The target was the ribonuclease P protein component from Moraxellaceae.

Target sequence: MITDSNTSHPHTSHTYPKAHRLLTAKQFKRVFDMVQFKAHTTHLLAFVVCNDQEQARLGLAITKKKVPTAVARNRLKRRIRENFRLYHNLPAVDMVVIVKQSPNHVADVQLTAEIQLLLQKISKRSCLNVR

Starting antibody Fv, with heavy (HC) and light (LC) chains each numbered sequentially: VH: EVQLVESGGGLIQPGGSLRLSCVVSGFTRPFQRISWIRQAPGKGLEWVSVIFGSGRTYYADSVKGRFTISRDSSQNTLYLQMNSLRAEDTAVYYCARIFKGFAAWGQGTLVTVSS VL: DIQMTQSPSPLSASVGDRVTITCQASQDIDGDLNWYQQKPGKAPKLLIHDANTLQAGVPSRFSGSGSGTDFTFTISSLQPEDIATYYCQQDYVYPGTFGGGTKVEIK

Predicted starting complex, target first:
Amino acid sequence: MITDSNTSHPHTSHTYPKAHRLLTAKQFKRVFDMVQFKAHTTHLLAFVVCNDQEQARLGLAITKKKVPTAVARNRLKRRIRENFRLYHNLPAVDMVVIVKQSPNHVADVQLTAEIQLLLQKISKRSCLNVR
Amino acid sequence: EVQLVESGGGLIQPGGSLRLSCVVSGFTRPFQRISWIRQAPGKGLEWVSVIFGSGRTYYADSVKGRFTISRDSSQNTLYLQMNSLRAEDTAVYYCARIFKGFAAWGQGTLVTVSS
Amino acid sequence: DIQMTQSPSPLSASVGDRVTITCQASQDIDGDLNWYQQKPGKAPKLLIHDANTLQAGVPSRFSGSGSGTDFTFTISSLQPEDIATYYCQQDYVYPGTFGGGTKVEIK
């Protein structure tokens, strides 16, 4: 089993609880209003703000305008969440990922590589306290 | 819709001080990043300073130690305190909100530093 | 500080011409580049943010491209109302520096 060797569900060892998610409009607005840096790929853009938590948190703002079908939106959301959950050594940031251009024609392997590049770019940036 | 209105510009002698104000409306506090940007007559745009909703500030090297950006969140007003003014500080001063670029700008206030 | 070098400046073109302005950053700024139009006596107006995203209400003849250090702004068919000075600006690090500007004139 590729994601779960000792349970039928990813609970205690690989679970990402709600504390790893941005859930409210206010949390999203904070990221957009207070953004410290951004990361770009061909189809994706992340807005990033350092947080005072112990872990990274992810929000997704994928609109019908950029990704018209629910199937395509759900595919993209699952891919981003999975790569976020499995990525090691993210700094303590809140990030909101949006779509710059529709990735509806991008093969799954290329979409995964793009998401990994996005996370790599975020991990390179420091949450240094600027004056 | 975000609205920004600058005031407080005028004529001042070198070495003098002046305080600019930027009244901001049409947004939910305190999550706004507001910058001061200036433009000398016939010249390009120069970023001056920013204040975050958290109160964190940054300054261009050309103004560090002389200018102070501050905020009165109860009145939704930003200030730029300009001390030890020099002739090269002569410019139109804009306040502008950055979110996916500087999409909202005030109309500017003119500061002239001349003997 | 990141220096932003714009070219050409100035630029003269005819109505209907394709106009191209370039902007070069002194270091990699990913896609954190914005383009502004400024007419005399007015505040700047944002046209393009994040290198290639058109601001709402901006005509589709305006476009942007590039990443890293080299960026391009294009007016596909110059109109008389496009007489202005155009600025690029990076928001990758503070201070968020501007290019020197490109004054576009109709001949």
């Amino acid at each position: 089993m590729i994601t779960d060797s000792n349970t039928s569900h990813p609970h205690t060892s690989h679970t990402y609880p709600k504390a790893h998610r941005l859930l409210t409009a206010k949390q999203f607005k904070r990221v957009f209003d207070m953004v410290q840096f951004k990361a770009h790929t061909t189809h994706l853009l992340a807005f990033v703000v350092c947080n005072d938590q112990e872990q990274a948190r992810l929000g997704l703002a994928i609109t019908k305008k950029k990704v018209p079908t629910a199937v395509a939106r759900n595919r993209l959301k699952r891919r981003i969440r999975e790569n976020f959950r499995l990525y090691h050594n993210l700094p303590a940031v809140d990030m909101v990922v949006i779509v710059k251009q529709s990735p509806n024609h991008v093969a799954d392997v290329q979409l995964t590589a793009e998401i990994q590049l996005l996370l790599q770019k975020i991990s390179k940036r420091s949450c240094l306290n600027v004056r | 819709e975000v609205q920004l209105v600058e005031s407080g510009g005028g004529l001042i002698q070198p070495g003098g001080s002046l305080r600019l104000s930027c009244v901001v409306s049409g947004f939910t506090r305190p999550f706004q990043r507001i910058s001061w940007i200036r433009q000398a007559p016939g010249k390009g745009l120069e970023w001056v300073s920013v204040i975050f909703g958290s109160g964190r500030t940054y300054y261009a090297d050309s103004v560090k130690g002389r200018f102070t950006i501050s905020r009165d969140s109860s009145q939704n007003t930003l200030y730029l305190q300009m001390n030890s003014l020099r002739a090269e500080d002569t410019a139109v001063y804009y306040c502008a909100r950055i979110f996916k670029g500087f999409a909202a700008w005030g109309q500017g206030t003119l500061v002239t530093v001349s003997s | 500080d990141i220096q932003m070098t714009q070219s050409p400046s100035p630029l003269s073109a005819s109505v209907g011409d394709r106009v191209t302005i370039t902007c070069q950053a002194s270091q990699d700024i990913d896609g954190d580049l914005n383009w502004y139009q400024q007419k005399p006596g007015k505040a700047p107006k944002l046209l393009i943010h994040d290198a290639n995203t058109l601001q709402a209400g901006v005509p589709s003849r305006f476009s942007g491209s590039g990443s890293g250090t080299d960026f391009t702004f294009t007016i596909s068919s110059l109109q008389p109302e496009d007489i202005a000075t155009y600025y690029c600006q990076q928001d990758y690090v503070y201070p968020g520096t501007f290019g020197g500007g490109t004054k576009v004139e109709i001949k």

None of these binders was made or assayed; all structures and binding effects are predictions.

The first variant, with tyrosine in place of HC Gln32, valine in place of LC Asp30 and serine in place of LC Gly31, was predicted to impair binding severely. Asp30 had formed a salt bridge with target Lys121, and both LC residues had hydrogen-bonded to target His40, whereas Gln32 only grazed the target. Valine cannot supply that charge, although no reliable pose emerged to confirm the cause.

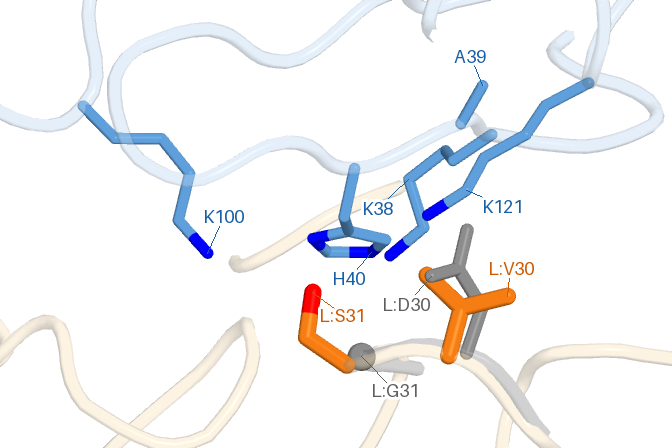
LC Val30 and Ser31 overlaid on the parent pose near target His40 and Lys121, with old side chains gray, new ones orange and target residues blue. These views use one predicted model apiece and draw its polar contacts as dashes; the text follows the consensus of the predictions, so the two can differ.

Tyrosine in place of HC Lys100, with glutamine in place of LC Asp32, was predicted to diminish binding sharply. Lys100 had rested against target Phe47, while Asp32 had paired with target Lys38 and hydrogen-bonded to His40. The variant could not be placed confidently, and either substitution might have been responsible.

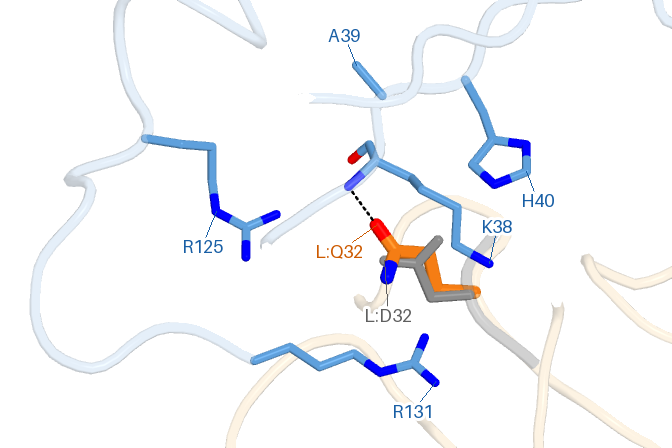
Glutamine in place of LC Asp32, with target Lys38, His40 and Arg125.

A variant with aspartate in place of both HC Thr57 and LC Tyr92 was predicted to bind far more weakly. Thr57 had made no lasting contact, but Tyr92 had lain against target Arg125 and hydrogen-bonded to it through its backbone. No dependable pose formed, so offering the arginine an opposite charge was apparently not enough.

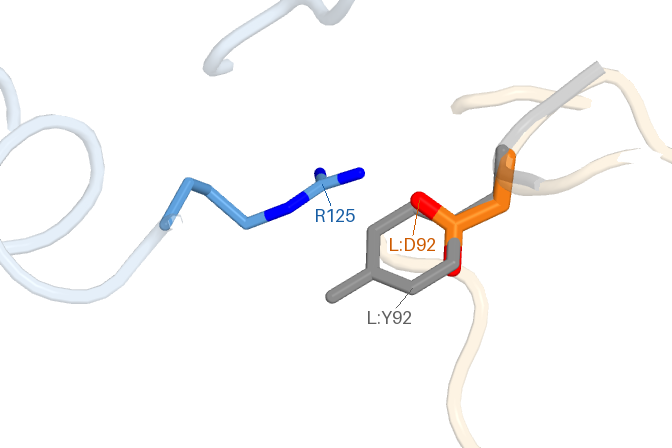
Aspartate in place of LC Tyr92, overlaid on the parent pose beside target Arg125.

Tyrosine in place of LC Asp30 and serine in place of LC Tyr92 were together predicted to impair binding greatly. The pair removed the charge facing target Lys121 and the ring against Arg125, plausibly explaining the lack of a settled pose.

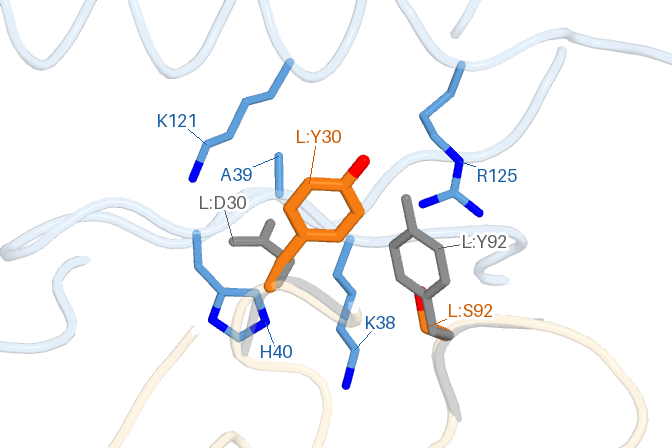
LC Tyr30 and Ser92 overlaid on the parent pose near target His40, Lys121 and Arg125.

On the HC, serine in place of Phe31, asparagine in place of Gln32 and aspartate in place of Ser54 were predicted to improve binding. Serine gave up the ring's contacts with target Asp33 and Met34, but Asn32 now hydrogen-bonded to Asp33, and Asp54 sat more closely against Met34. These gains may have outweighed the loss, and the variant became the parent sequence.

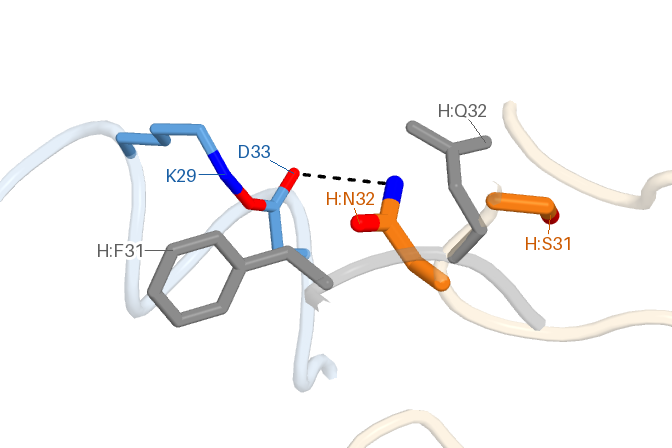
HC Ser31 and Asn32 near target Lys29 and Asp33, with the earlier binder overlaid on the new pose.

Tryptophan in place of HC Asn32, valine in place of HC Asp54 and phenylalanine in place of LC Asp30 were predicted to diminish binding drastically. The replaced residues had engaged target Asp33, Met34, and His40 with Lys121, respectively. As with the earlier replacements of LC Asp30, the pose became unreliable, again suggesting a need for its carboxylate.

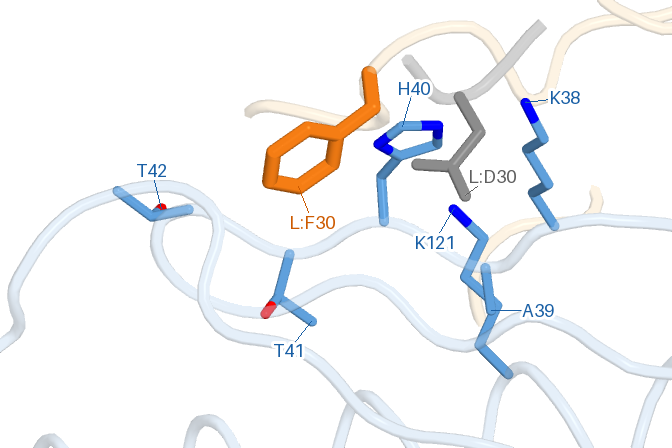
Phenylalanine in place of LC Asp30, with target His40 and Lys121.

With phenylalanine in place of HC Asp54 and lysine in place of HC Phe99, the antibody was predicted to bind much more weakly. Asp54 had touched target Met34, and Phe99 had met target Phe32 in the starting complex. Trading that aromatic pairing for a charge may have been costly, but no trustworthy pose was available to show it.

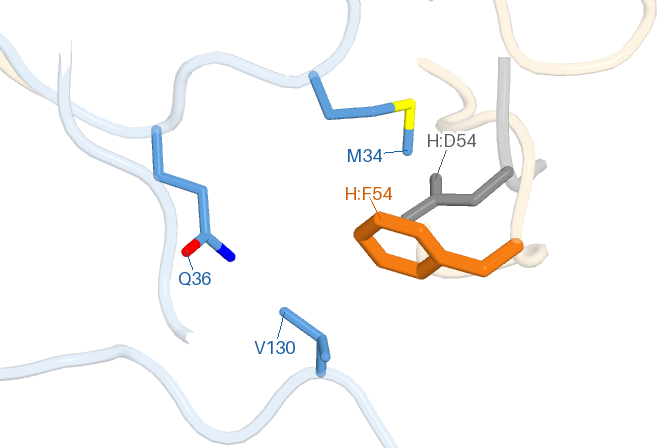
Phenylalanine in place of HC Asp54, with target Met34, Gln36 and Val130.

Leucine in place of HC Arg56, combined with asparagine in place of LC Asp50, was predicted to impair binding heavily. Arg56 had only brushed the target, whereas Asp50 had formed a salt bridge with target Lys38 and contacted His40 and Lys100. The pose was uncertain, but since asparagine keeps aspartate's shape, the missing charge was a likely cause.

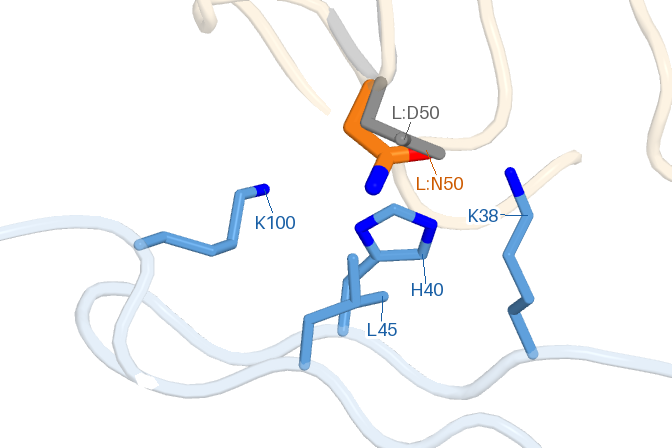
Asparagine in place of LC Asp50, overlaid on the parent pose near target Lys38, His40, Leu45 and Lys100.

Leucine in place of HC Lys100 and serine in place of LC Asp32 were predicted to boost binding substantially. Leucine kept the contact with target Phe47 and also reached Ile98, a greasy patch that probably suited it better than a charged residue. Serine surrendered the bonds to target Lys38 and His40, showing that Asp32 was dispensable in this combination. Elsewhere, LC Asp30 gained a hydrogen bond to His40, and HC Phe52 and Arg56 engaged target Met34. Both substitutions entered the parent sequence.

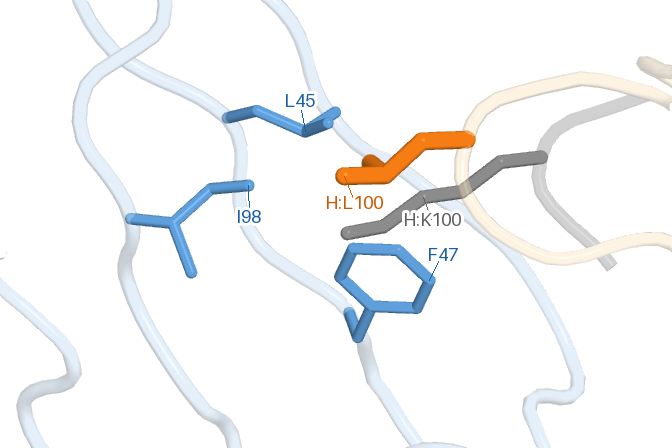
Leucine in place of HC Lys100, with target Leu45, Phe47 and Ile98.

Tyrosine in place of HC Phe52, with methionine in place of LC Gly31, was predicted to leave binding essentially unchanged. Tyrosine met target Met34 as phenylalanine had, while methionine exchanged glycine's backbone hydrogen bond to target His40 for packing against His40 and Thr41. The parent sequence was retained.

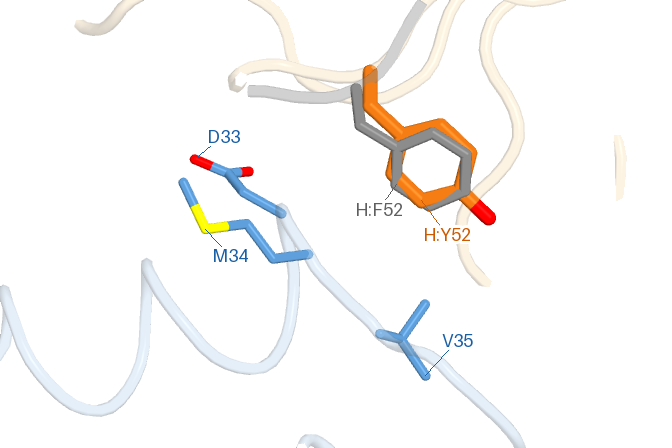
Tyrosine in place of HC Phe52, with target Asp33, Met34 and Val35.

A variant carrying glycine in place of HC Leu100 and glutamine in place of LC Ser32 was predicted to bind far more weakly. No convincing pose remained. Glycine left no side chain to cover target Phe47 and Ile98, though glutamine, at a position that had only skimmed Lys38 and His40, had also appeared in an earlier large predicted loss.

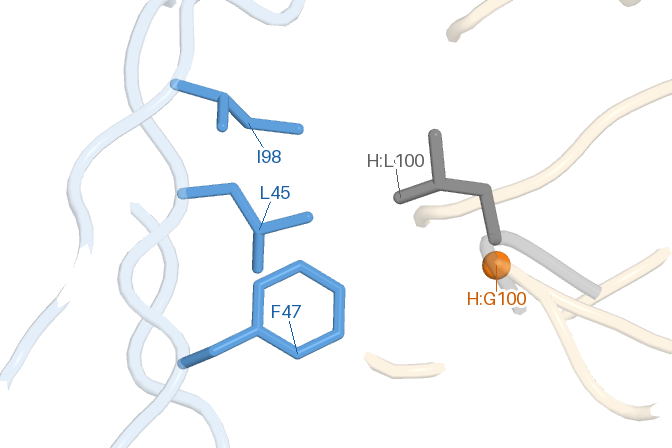
Glycine in place of HC Leu100, overlaid on the parent pose near target Leu45, Phe47 and Ile98.

Lysine in place of HC Arg33, serine in place of HC Leu100 and tyrosine in place of LC Ala56 were predicted to diminish binding. Lysine barely reached target Val35, where arginine had packed, and serine lost Ile98 and scarcely met Phe47. Tyrosine lost alanine's glancing contact with target Lys65. Hydrogen bonds from HC Arg56 and LC Asn52 also disappeared, suggesting a generally looser fit.

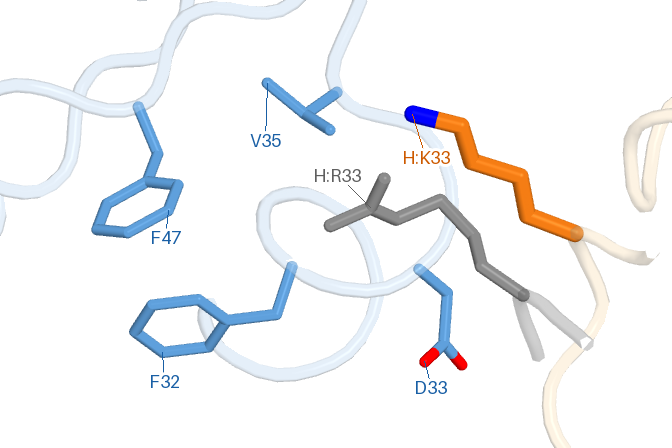
Lysine in place of HC Arg33, with target Phe32, Asp33, Val35 and Phe47.

Tryptophan in place of HC Asn32 and glycine in place of HC Arg33 were predicted to impair binding. Tryptophan lay against target Asp33, which asparagine by then touched only lightly, but glycine abandoned Val35. The pose shifted, pulling HC Phe52, Phe99 and Leu100 away from target Met34, Phe47 and Ile98, respectively. Arg33 may therefore have helped seat the HC.

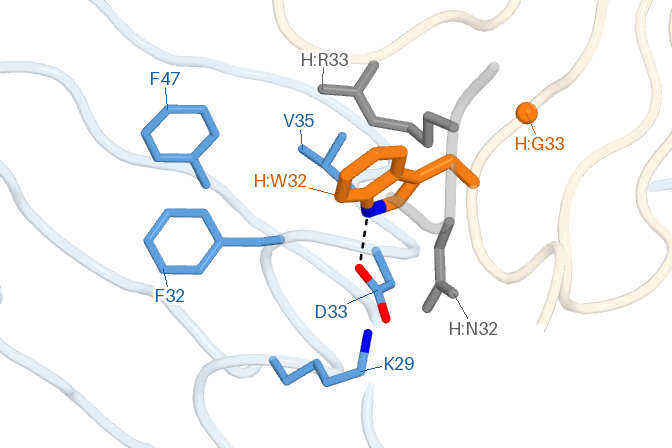
HC Trp32 and Gly33, with target Phe32, Asp33, Val35 and Phe47.

With methionine in place of HC Phe52 and serine in place of LC Thr53, the antibody was predicted to bind more tightly. Methionine preserved the contact with target Met34. Serine stayed against target Lys100 and added hydrogen bonds to its backbone and to Lys66, perhaps because the smaller side chain fitted more easily. LC Asp50 also reached target Leu45, although HC Leu100 lost Ile98. This became the parent sequence.

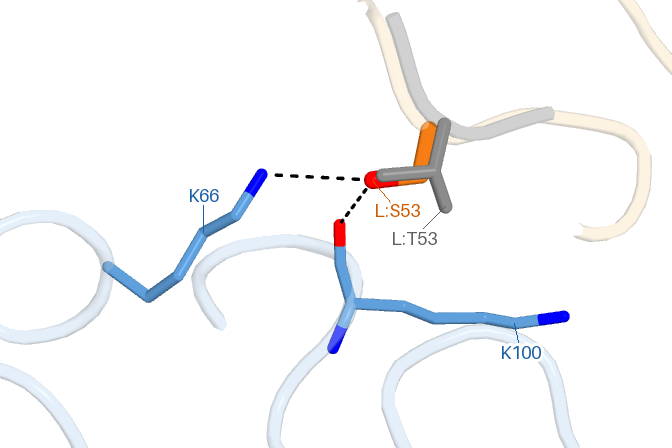
Serine in place of LC Thr53, with target Lys66 and Lys100.

Isoleucine in place of HC Pro30 and threonine in place of HC Ser31 were predicted to improve binding. Both positions continued to touch target Phe32, and threonine added a hydrogen bond to Asp33. The branched side chains may have fitted the aromatic ring better, and both were kept.

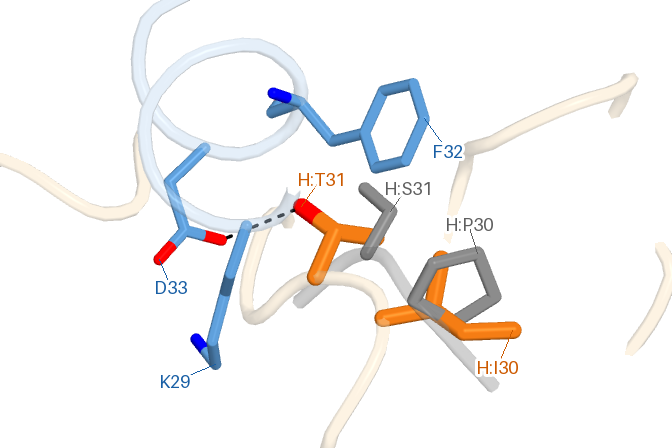
HC Ile30 and Thr31, with target Lys29, Phe32 and Asp33.

That variant was the best overall, with a confidently modelled interface and much tighter predicted binding than the starting antibody. It had acquired HC Ile30, Thr31, Asn32, Met52, Asp54 and Leu100, and LC Ser32 and Ser53.

Final sequence: VH: EVQLVESGGGLIQPGGSLRLSCVVSGFTRITNRISWIRQAPGKGLEWVSVIMGDGRTYYADSVKGRFTISRDSSQNTLYLQMNSLRAEDTAVYYCARIFLGFAAWGQGTLVTVSS VL: DIQMTQSPSPLSASVGDRVTITCQASQDIDGSLNWYQQKPGKAPKLLIHDANSLQAGVPSRFSGSGSGTDFTFTISSLQPEDIATYYCQQDYVYPGTFGGGTKVEIK

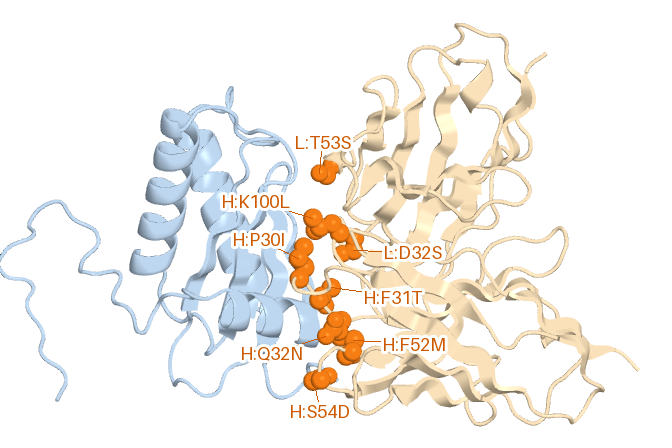
The final complex, with the target pale blue, the binder pale orange and side chains that differ from the start as orange spheres.

Because substitutions always came in groups, the preferences of single positions remained inferences. On the target's nonpolar surface, the predictions favored hydrophobic side chains: HC Ile30 and Phe99 against Phe32, HC Phe99 and Leu100 against Phe47, and methionine or an aromatic ring at HC position 52 near Met34. They also favored small hydrogen-bonding residues at HC positions 31 and 32 beside target Asp33, with HC Arg33 lying across Val35.

On the basic surface, they favored LC Asp30 against target His40 and Lys121, LC Asp50 and Asp91 against Lys38, and LC Ser53 between Lys66 and Lys100. They disfavored variants that neutralized LC Asp30 or Asp50, put glutamine at LC position 32, replaced LC Tyr92 or HC Arg33 or Phe99, or shrank HC Leu100 to serine or glycine.